# Tuning an antibody Fv against Barrier-to-autointegration factor-like protein

The target is Barrier-to-autointegration factor-like protein from Pancrustacea: MSSTSQKHRNFVAEPMGEKPVTELAGVGEVLGSRLESQGFDKASVVLGQFLVLKKNKELFQDWMKDVCGANTKQSSDCYQCLSDWCDEFL

The starting Fv, with VH and VL each numbered sequentially: VH: EVQLVQSGAEVKKPGESLKISCKGSGYDFTDGSIGWVRQMPGKGLEWMGYIRPIISEARYSEKFKVQVTISADKSISTAYLQWSSLKASDTAMYYCARIRPTTEDGRKLDVWGQGTLVTVSS VL: DIVMTQTPLSLSVTPGQPASISCRSSQSLEDDNGEVGLHWYLQKPGQSPQLLIYEVSNRFSGVPDRFSGSGSGTDFTLKISRVEAEDVGVYYCMQKWMLMGTFGQGTKVEIK

Modelled complex:
Amino acid sequence: MSSTSQKHRNFVAEPMGEKPVTELAGVGEVLGSRLESQGFDKASVVLGQFLVLKKNKELFQDWMKDVCGANTKQSSDCYQCLSDWCDEFL
Amino acid sequence: EVQLVQSGAEVKKPGESLKISCKGSGYDFTDGSIGWVRQMPGKGLEWMGYIRPIISEARYSEKFKVQVTISADKSISTAYLQWSSLKASDTAMYYCARIRPTTEDGRKLDVWGQGTLVTVSS
Amino acid sequence: DIVMTQTPLSLSVTPGQPASISCRSSQSLEDDNGEVGLHWYLQKPGQSPQLLIYEVSNRFSGVPDRFSGSGSGTDFTLKISRVEAEDVGVYYCMQKWMLMGTFGQGTKVEIK
Repeated sequence: MSSTSQKHRNFVAEPMGEKPVTELAGVGEVLGSRLESQGFDKASVVLGQFLVLKKNKELFQDWMKDVCGANTKQSSDCYQCLSDWCDEFL
Repeated sequence: EVQLVQSGAEVKKPGESLKISCKGSGYDFTDGSIGWVRQMPGKGLEWMGYIRPIISEARYSEKFKVQVTISADKSISTAYLQWSSLKASDTAMYYCARIRPTTEDGRKLDVWGQGTLVTVSS
Repeated sequence: DIVMTQTPLSLSVTPGQPASISCRSSQSLEDDNGEVGLHWYLQKPGQSPQLLIYEVSNRFSGVPDRFSGSGSGTDFTLKISRVEAEDVGVYYCMQKWMLMGTFGQGTKVEIK
């Protein structure tokens, strides 16, 4: 069963605006702090990277592992969150 | 057939510049990364760094960070390794290799170029 | 940097006999999910390296089943159940996890 978290559902329910990166599914305080330290402090900045990687899941997960140490589940959750948000609003 | 073809052997003097190439074919060059590996004469393999051609993002091991420049031109599916001023200690075989992105398969180096021998002697 | 230490650095094997190569890392290669970016490569004489085993134990396409990998944490092993003449060369373990890759020193395998 493909089930989404409440965090996922909350994120995709509205435009992301100036939401911090920690509101993305799969991104908690540890990953969020690491992303922020690399200049990715808002969800919109991570969306930008997701788009320049052409929404390619493997490339996005590889990038997340390098930038913040995300494991496969964390980066998959974040990917799906951004992908679903894009399907709704782009 | 997936291939990485490297530029030919080079004989250079200390202080000269050099740019060697690694051309990929048989796959979408932007679907992965290109890593560079040095092998000094009679020695083992050393990781130098890699580039993500899709965003032109290069990363270096600390040892090589100021010694070389890694770049790519994705329009011609080619990665480059470049020195601004060669030293005799740069004499080595240099390999490029394709890095598959992180997945359940890991970051394996699945396709290797044939190598470029660089000889730097006074 | 993560240091990868291989033992032995050289071994001479009678054809048909098993061989075992150890690789130890200076710190755990496992992530929070238990994923391990540990790979094995073979460089035959005069050739480019080729991938044998990826992520500890998965044989790459075309690699004979006499090659197997195992291990976890900091300790990893490559085994060849019956060494053949075509298996001669230098075997390298490699970690490629976060931003940095690191090779072991290599293990030269010869037929005696």

Every structure here is computed, and every binding outcome is predicted from those structures rather than measured.

## The VL loops

Briefly, what do VL Asn33Ser and VL Gly37Glu together do for binding?

Prediction: they improve it. VL Gly37 has no stable partner, whereas the new glutamate forms a salt bridge with target Lys65. VL Ser33 only grazes target Asn71, which the asparagine rested against. The charge pair plausibly helps, but this mutant cannot separate the swaps. Both enter the template, the best design so far.

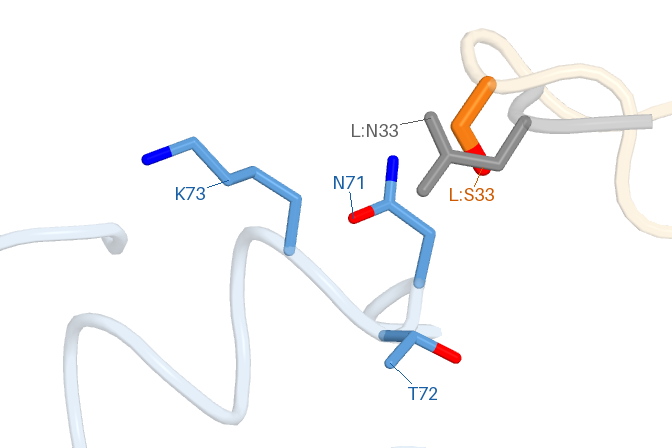
VL Asn33Ser beside target Asn71, Thr72 and Lys73, with the old side chain gray, the new one orange and target residues blue. Throughout, dashed lines are the polar contacts of just the one model drawn; the text goes by what most predictions agree on, which may be fewer bonds.

How does VL Lys96Arg affect the thermodynamic favourability of binding?

Prediction: it goes up. Either side chain at this CDR-L3 position pairs with target Asp66, but arginine's broad guanidinium group may meet the carboxylate better. VL Asp31 also gains a salt bridge to target Lys65. The swap joins the template.

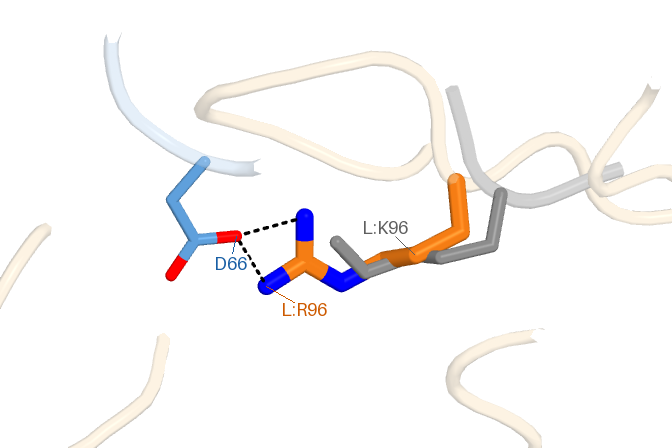
VL Lys96Arg beside target Asp66.

With VL Met98Ile, is binding tightened or loosened?

Prediction: loosened, by the look of it. Both residues lie against target Arg34, Cys68 and Gly69, but neighbouring VL Leu99 trades target Asp66 for Gln38, and VH Pro101 loses target Glu58. Branched isoleucine may fit less easily than flexible methionine, which stays.

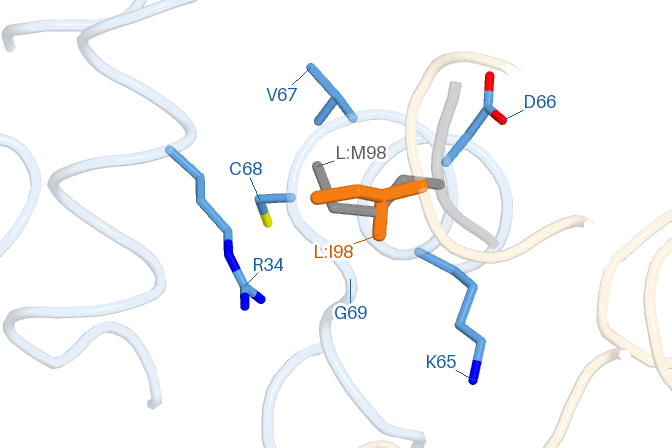
VL Met98Ile near target Arg34, Cys68 and Gly69.

## Around target Asp62, Asp66 and Asn71

How does a mutant carrying VH Arg52Tyr and VL Ser33Asp compare with the template?

Prediction: it binds far more weakly. In the template, VH Arg52 in CDR-H2 forms salt bridges with target Asp62 and Asp66 and leans on Trp63, while VL Ser33 touches target Asn71. The mutant cannot be placed reliably, so its contacts are unknown. Losing the positive charge is a likely cause.

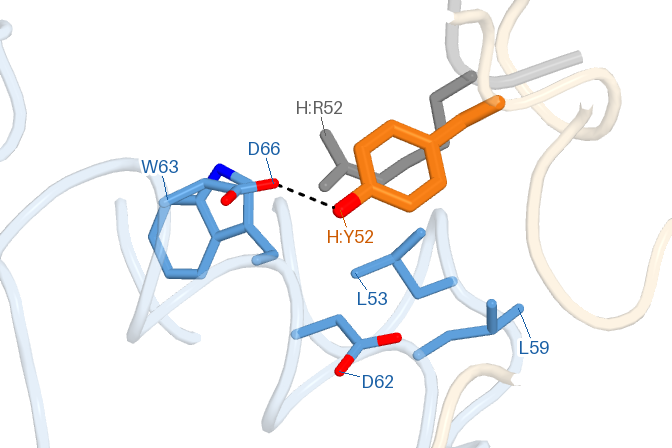
VH Arg52Tyr near target Asp62, Trp63 and Asp66.

Do VH Thr102Leu and VH Arg107Glu make the binder stickier?

Prediction: no, much less sticky. No dependable model of the complex emerges. In the template's CDR-H3, VH Thr102 has no lasting contact, but VH Arg107 pairs with target Asp66 and lies along Asp62 and Lys65. Those aspartates would probably repel a glutamate, although the leucine may also contribute.

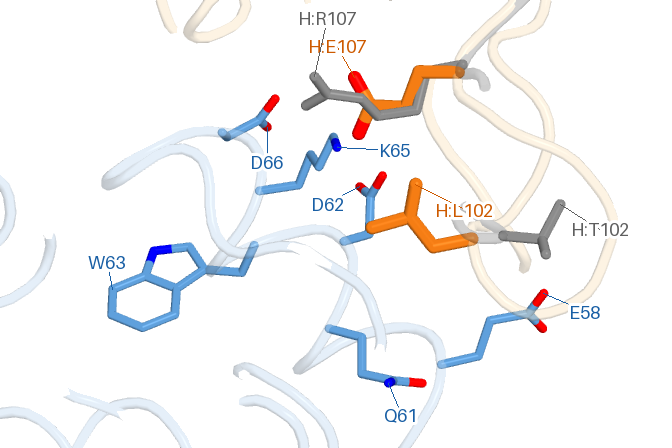
VH Thr102Leu and Arg107Glu laid onto the earlier design's pose, near target Asp62, Lys65 and Asp66.

With VL Ser33Asn, does the binder still hold on as well?

Prediction: no, it holds on less well. This reversal isolates VL position 33 and supports keeping serine. Both residues touch target Asn71, so the contacts do not explain the preference.

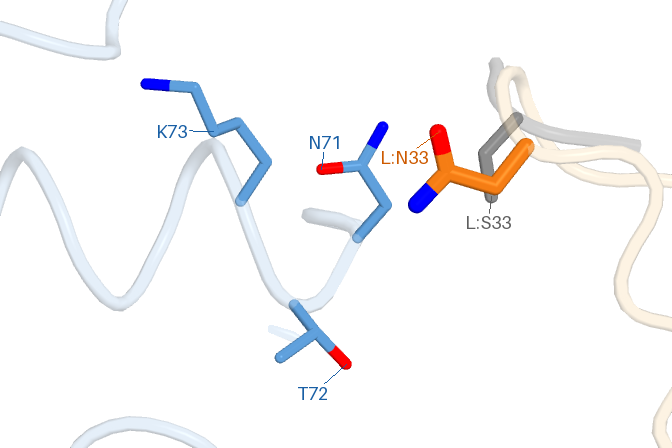
VL Ser33Asn beside target Asn71, Thr72 and Lys73.

## CDR-H3 beside target Glu58

In short, what does VH Pro101Lys do to binding?

Prediction: it impairs it. Proline sits against target Glu58 and Asp62, whereas lysine keeps only Asp62. Despite its acidic surroundings, the added positive charge finds no salt bridge.

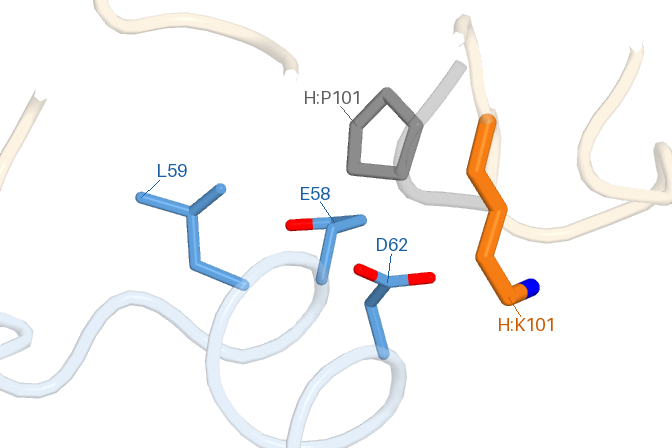
VH Pro101Lys near target Glu58, Leu59 and Asp62.

What happens to the favourability of binding with VH Pro101Thr?

Prediction: it is essentially unaffected. Threonine also keeps target Asp62 and gives up Glu58, so that loss alone cannot explain the lysine result. The position may simply suit a compact residue. The template retains proline.

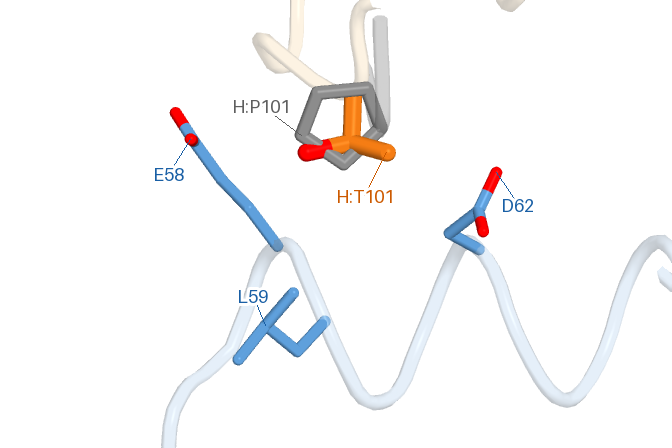
VH Pro101Thr near target Glu58, Leu59 and Asp62.

## The loops around target Asp66

Does VH Arg52Phe tighten or loosen binding?

Prediction: it appears to loosen it greatly. The mutant has no trustworthy bound arrangement. Phenylalanine could in principle lie against target Trp63, but it cannot replace arginine's salt bridges to Asp62 and Asp66.

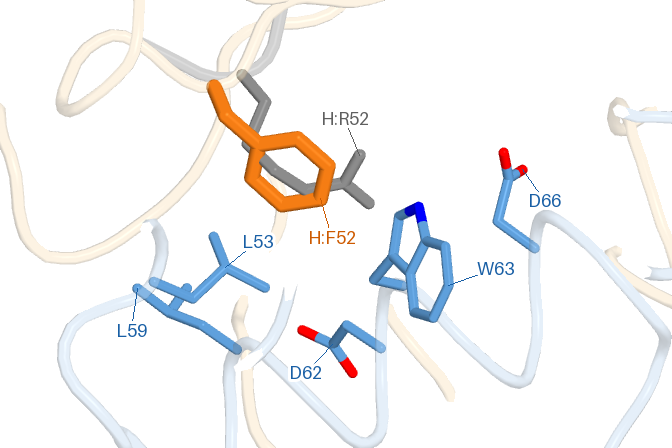
VH Arg52Phe near target Asp62, Trp63 and Asp66.

How does the VL Leu99Ser mutant bind relative to the template?

Prediction: it binds about as the template does. Serine preserves the backbone-to-backbone hydrogen bond with target Asp66 while losing leucine's contact with target Val67. That hydrophobic contact therefore seems dispensable. The template is unchanged.

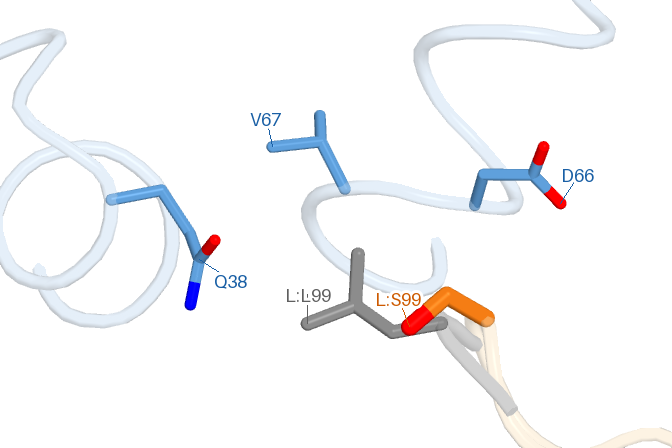
VL Leu99Ser near target Gln38, Asp66 and Val67.

Is the binder stickier with VH Arg107Asn?

Prediction: no, far less sticky. The modelled complex becomes too uncertain to read. Short, neutral asparagine presumably cannot stand in for an arginine that reaches past target Asp62 and Lys65 to pair with Asp66.

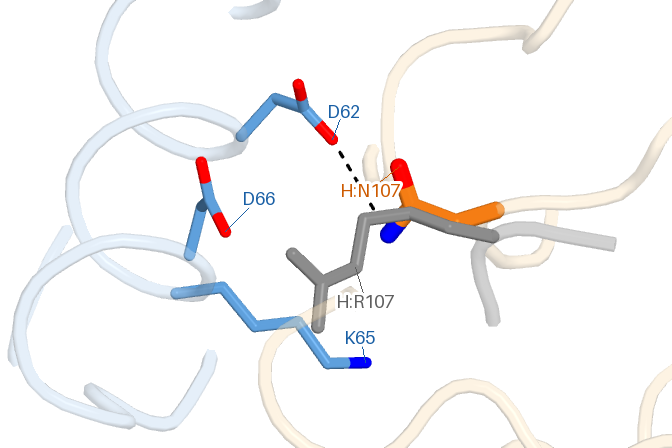
VH Arg107Asn near target Asp62, Lys65 and Asp66.

Does the VH Arg107Lys mutant grip the target as well as before?

Prediction: no, its grip is weaker. Lysine loses the salt bridge to target Asp66 and settles on no other partner. The penalty is smaller than with asparagine, suggesting that charge helps but arginine's reach and shape matter too.

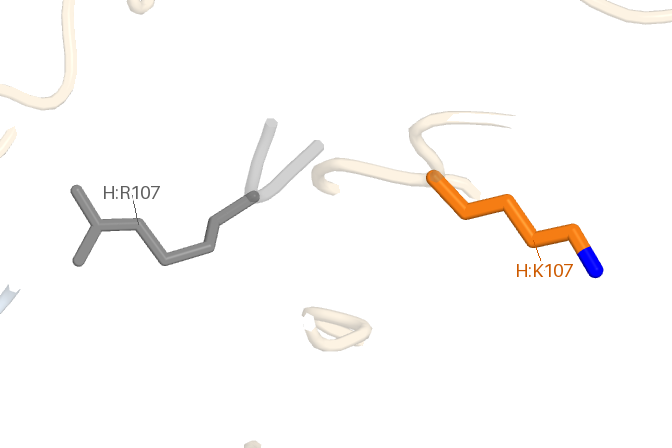
VH Arg107Lys with the old binder laid onto the new pose and no target residue close enough to draw.

Briefly, what does VH Arg52Tyr alone do to binding?

Prediction: it impairs it severely. Again no reliable placement emerges, so this swap is damaging even without VL Ser33Asp. Tyrosine's hydroxyl seems no substitute for a positive charge facing target Asp62 and Asp66. Both VH arginines stay.

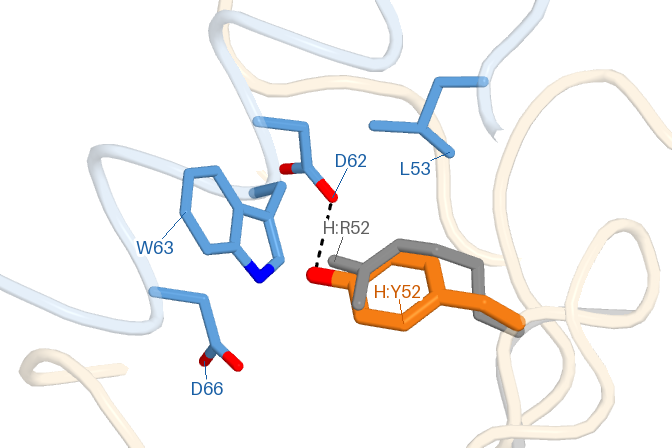
VH Arg52Tyr near target Leu53, Asp62, Trp63 and Asp66.

## CDR-H3 near target Gln61

How does VH Thr103Ser affect the favourability of binding?

Prediction: it goes down. Threonine rests on target Gln61, while serine instead hydrogen-bonds to target Glu58, and VH Thr102 picks up target Asp62. These gains apparently fail to offset whatever threonine's methyl group provides in packing or loop shape.

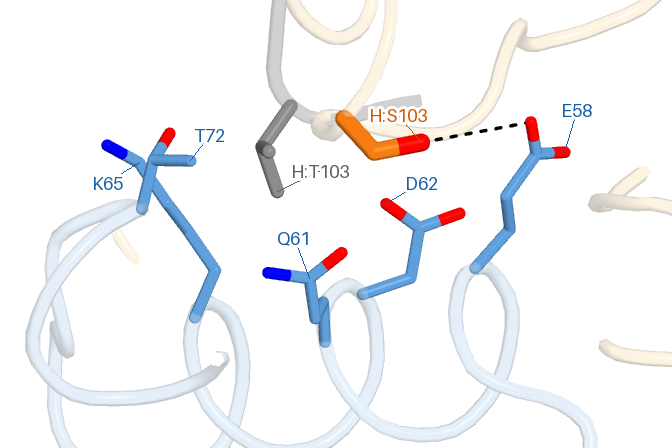
VH Thr103Ser near target Glu58, Gln61 and Asp62.

With VH Arg100Asn and VH Thr103Ser together, is binding tighter or looser?

Prediction: looser, it seems. VH Arg100 only brushes target Asp62 in the template, and neither new residue engages the target consistently. The threonine's contact with target Gln61 goes, as does VH Pro101's with Glu58. Since serine alone is unfavourable, the asparagine's share is unclear. Neither swap is kept.

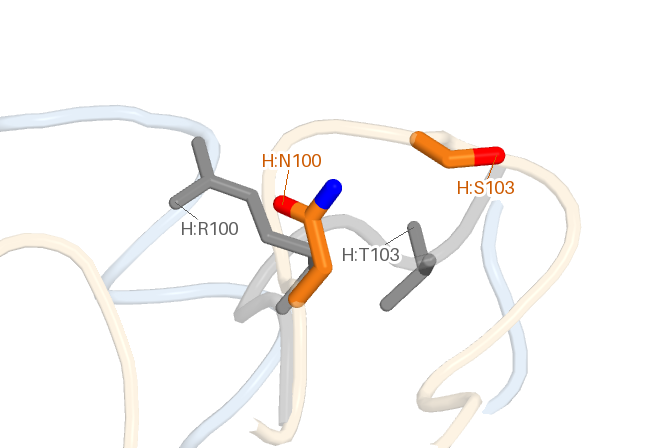
VH Arg100Asn and Thr103Ser with the old binder laid onto the new pose and no target residue close enough to draw.

## CDR-L3 and CDR-H3 along the target helix

How does the VL Leu99Gly mutant compare with the template?

Prediction: it binds far more tightly. Glycine gives up the backbone hydrogen bond to target Asp66 and the contact with Val67, and VH Ile54 loses target Leu59. In exchange, VH Tyr50 settles against target Asp66, VH Arg59 hydrogen-bonds to that aspartate's backbone, and VH Glu57 hydrogen-bonds to target Trp63.

Since serine here makes little difference, the benefit may require removing the side chain entirely, or glycine's backbone freedom, to let CDR-H2 seat better. The swap joins the template.

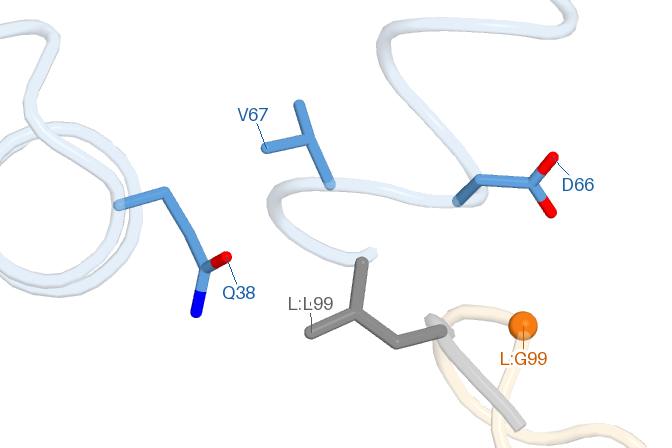
VL Leu99Gly near target Gln38, Asp66 and Val67.

Do VH Pro101Lys and VH Thr103Tyr make this template stickier?

Prediction: no, less sticky. Proline contacts target Glu58, Leu59 and Asp62, of which lysine retains only Asp62. Threonine skims target Glu58 and Gln61, and the larger tyrosine finds no firm contact. This agrees with the earlier lysine mutant, though either swap could contribute. Both are dropped.

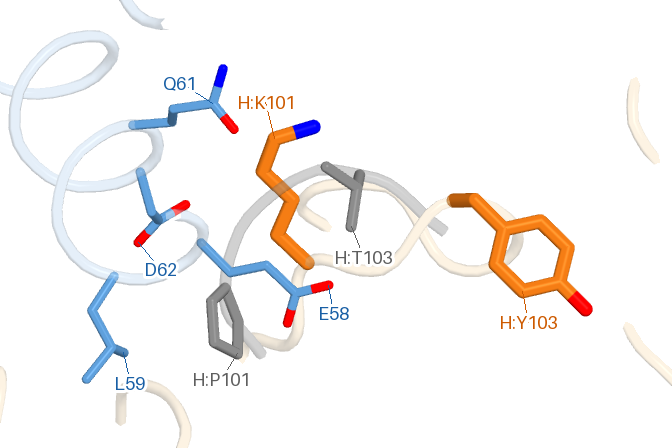
VH Pro101Lys and Thr103Tyr near target Glu58, Leu59, Gln61 and Asp62.

## The whole interface

The best design carries VL Asn33Ser, Gly37Glu, Lys96Arg and Leu99Gly, and is predicted with a confident interface to bind far better than the start: VH: EVQLVQSGAEVKKPGESLKISCKGSGYDFTDGSIGWVRQMPGKGLEWMGYIRPIISEARYSEKFKVQVTISADKSISTAYLQWSSLKASDTAMYYCARIRPTTEDGRKLDVWGQGTLVTVSS VL: DIVMTQTPLSLSVTPGQPASISCRSSQSLEDDSGEVELHWYLQKPGQSPQLLIYEVSNRFSGVPDRFSGSGSGTDFTLKISRVEAEDVGVYYCMQRWMGMGTFGQGTKVEIK

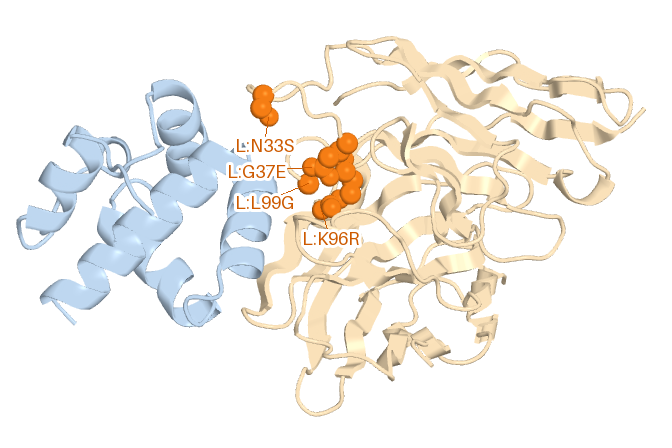
The final complex, with the target pale blue, the binder pale orange and side chains that differ from the start as orange spheres.

Above all, the predictions favour arginines facing the target's acidic helix. VH Arg52 and VH Arg107 pair with target Asp62 and Asp66, and VL Arg96 joins them at Asp66. Target Lys65 is met by the opposite charge, from VL Asp31, Glu35 and Glu37, although none of these is tested alone.

Around this core, the models prefer glycine at VL 99, serine at VL 33, methionine at VL 98, threonine at VH 103 and a compact proline or threonine at VH 101. They argue against aromatics at VH 52, lysine at VH 101, and neutral or acidic residues at VH 107. Even lysine, with its matching charge, is predicted to fall short of arginine at VH 107 and VL 96.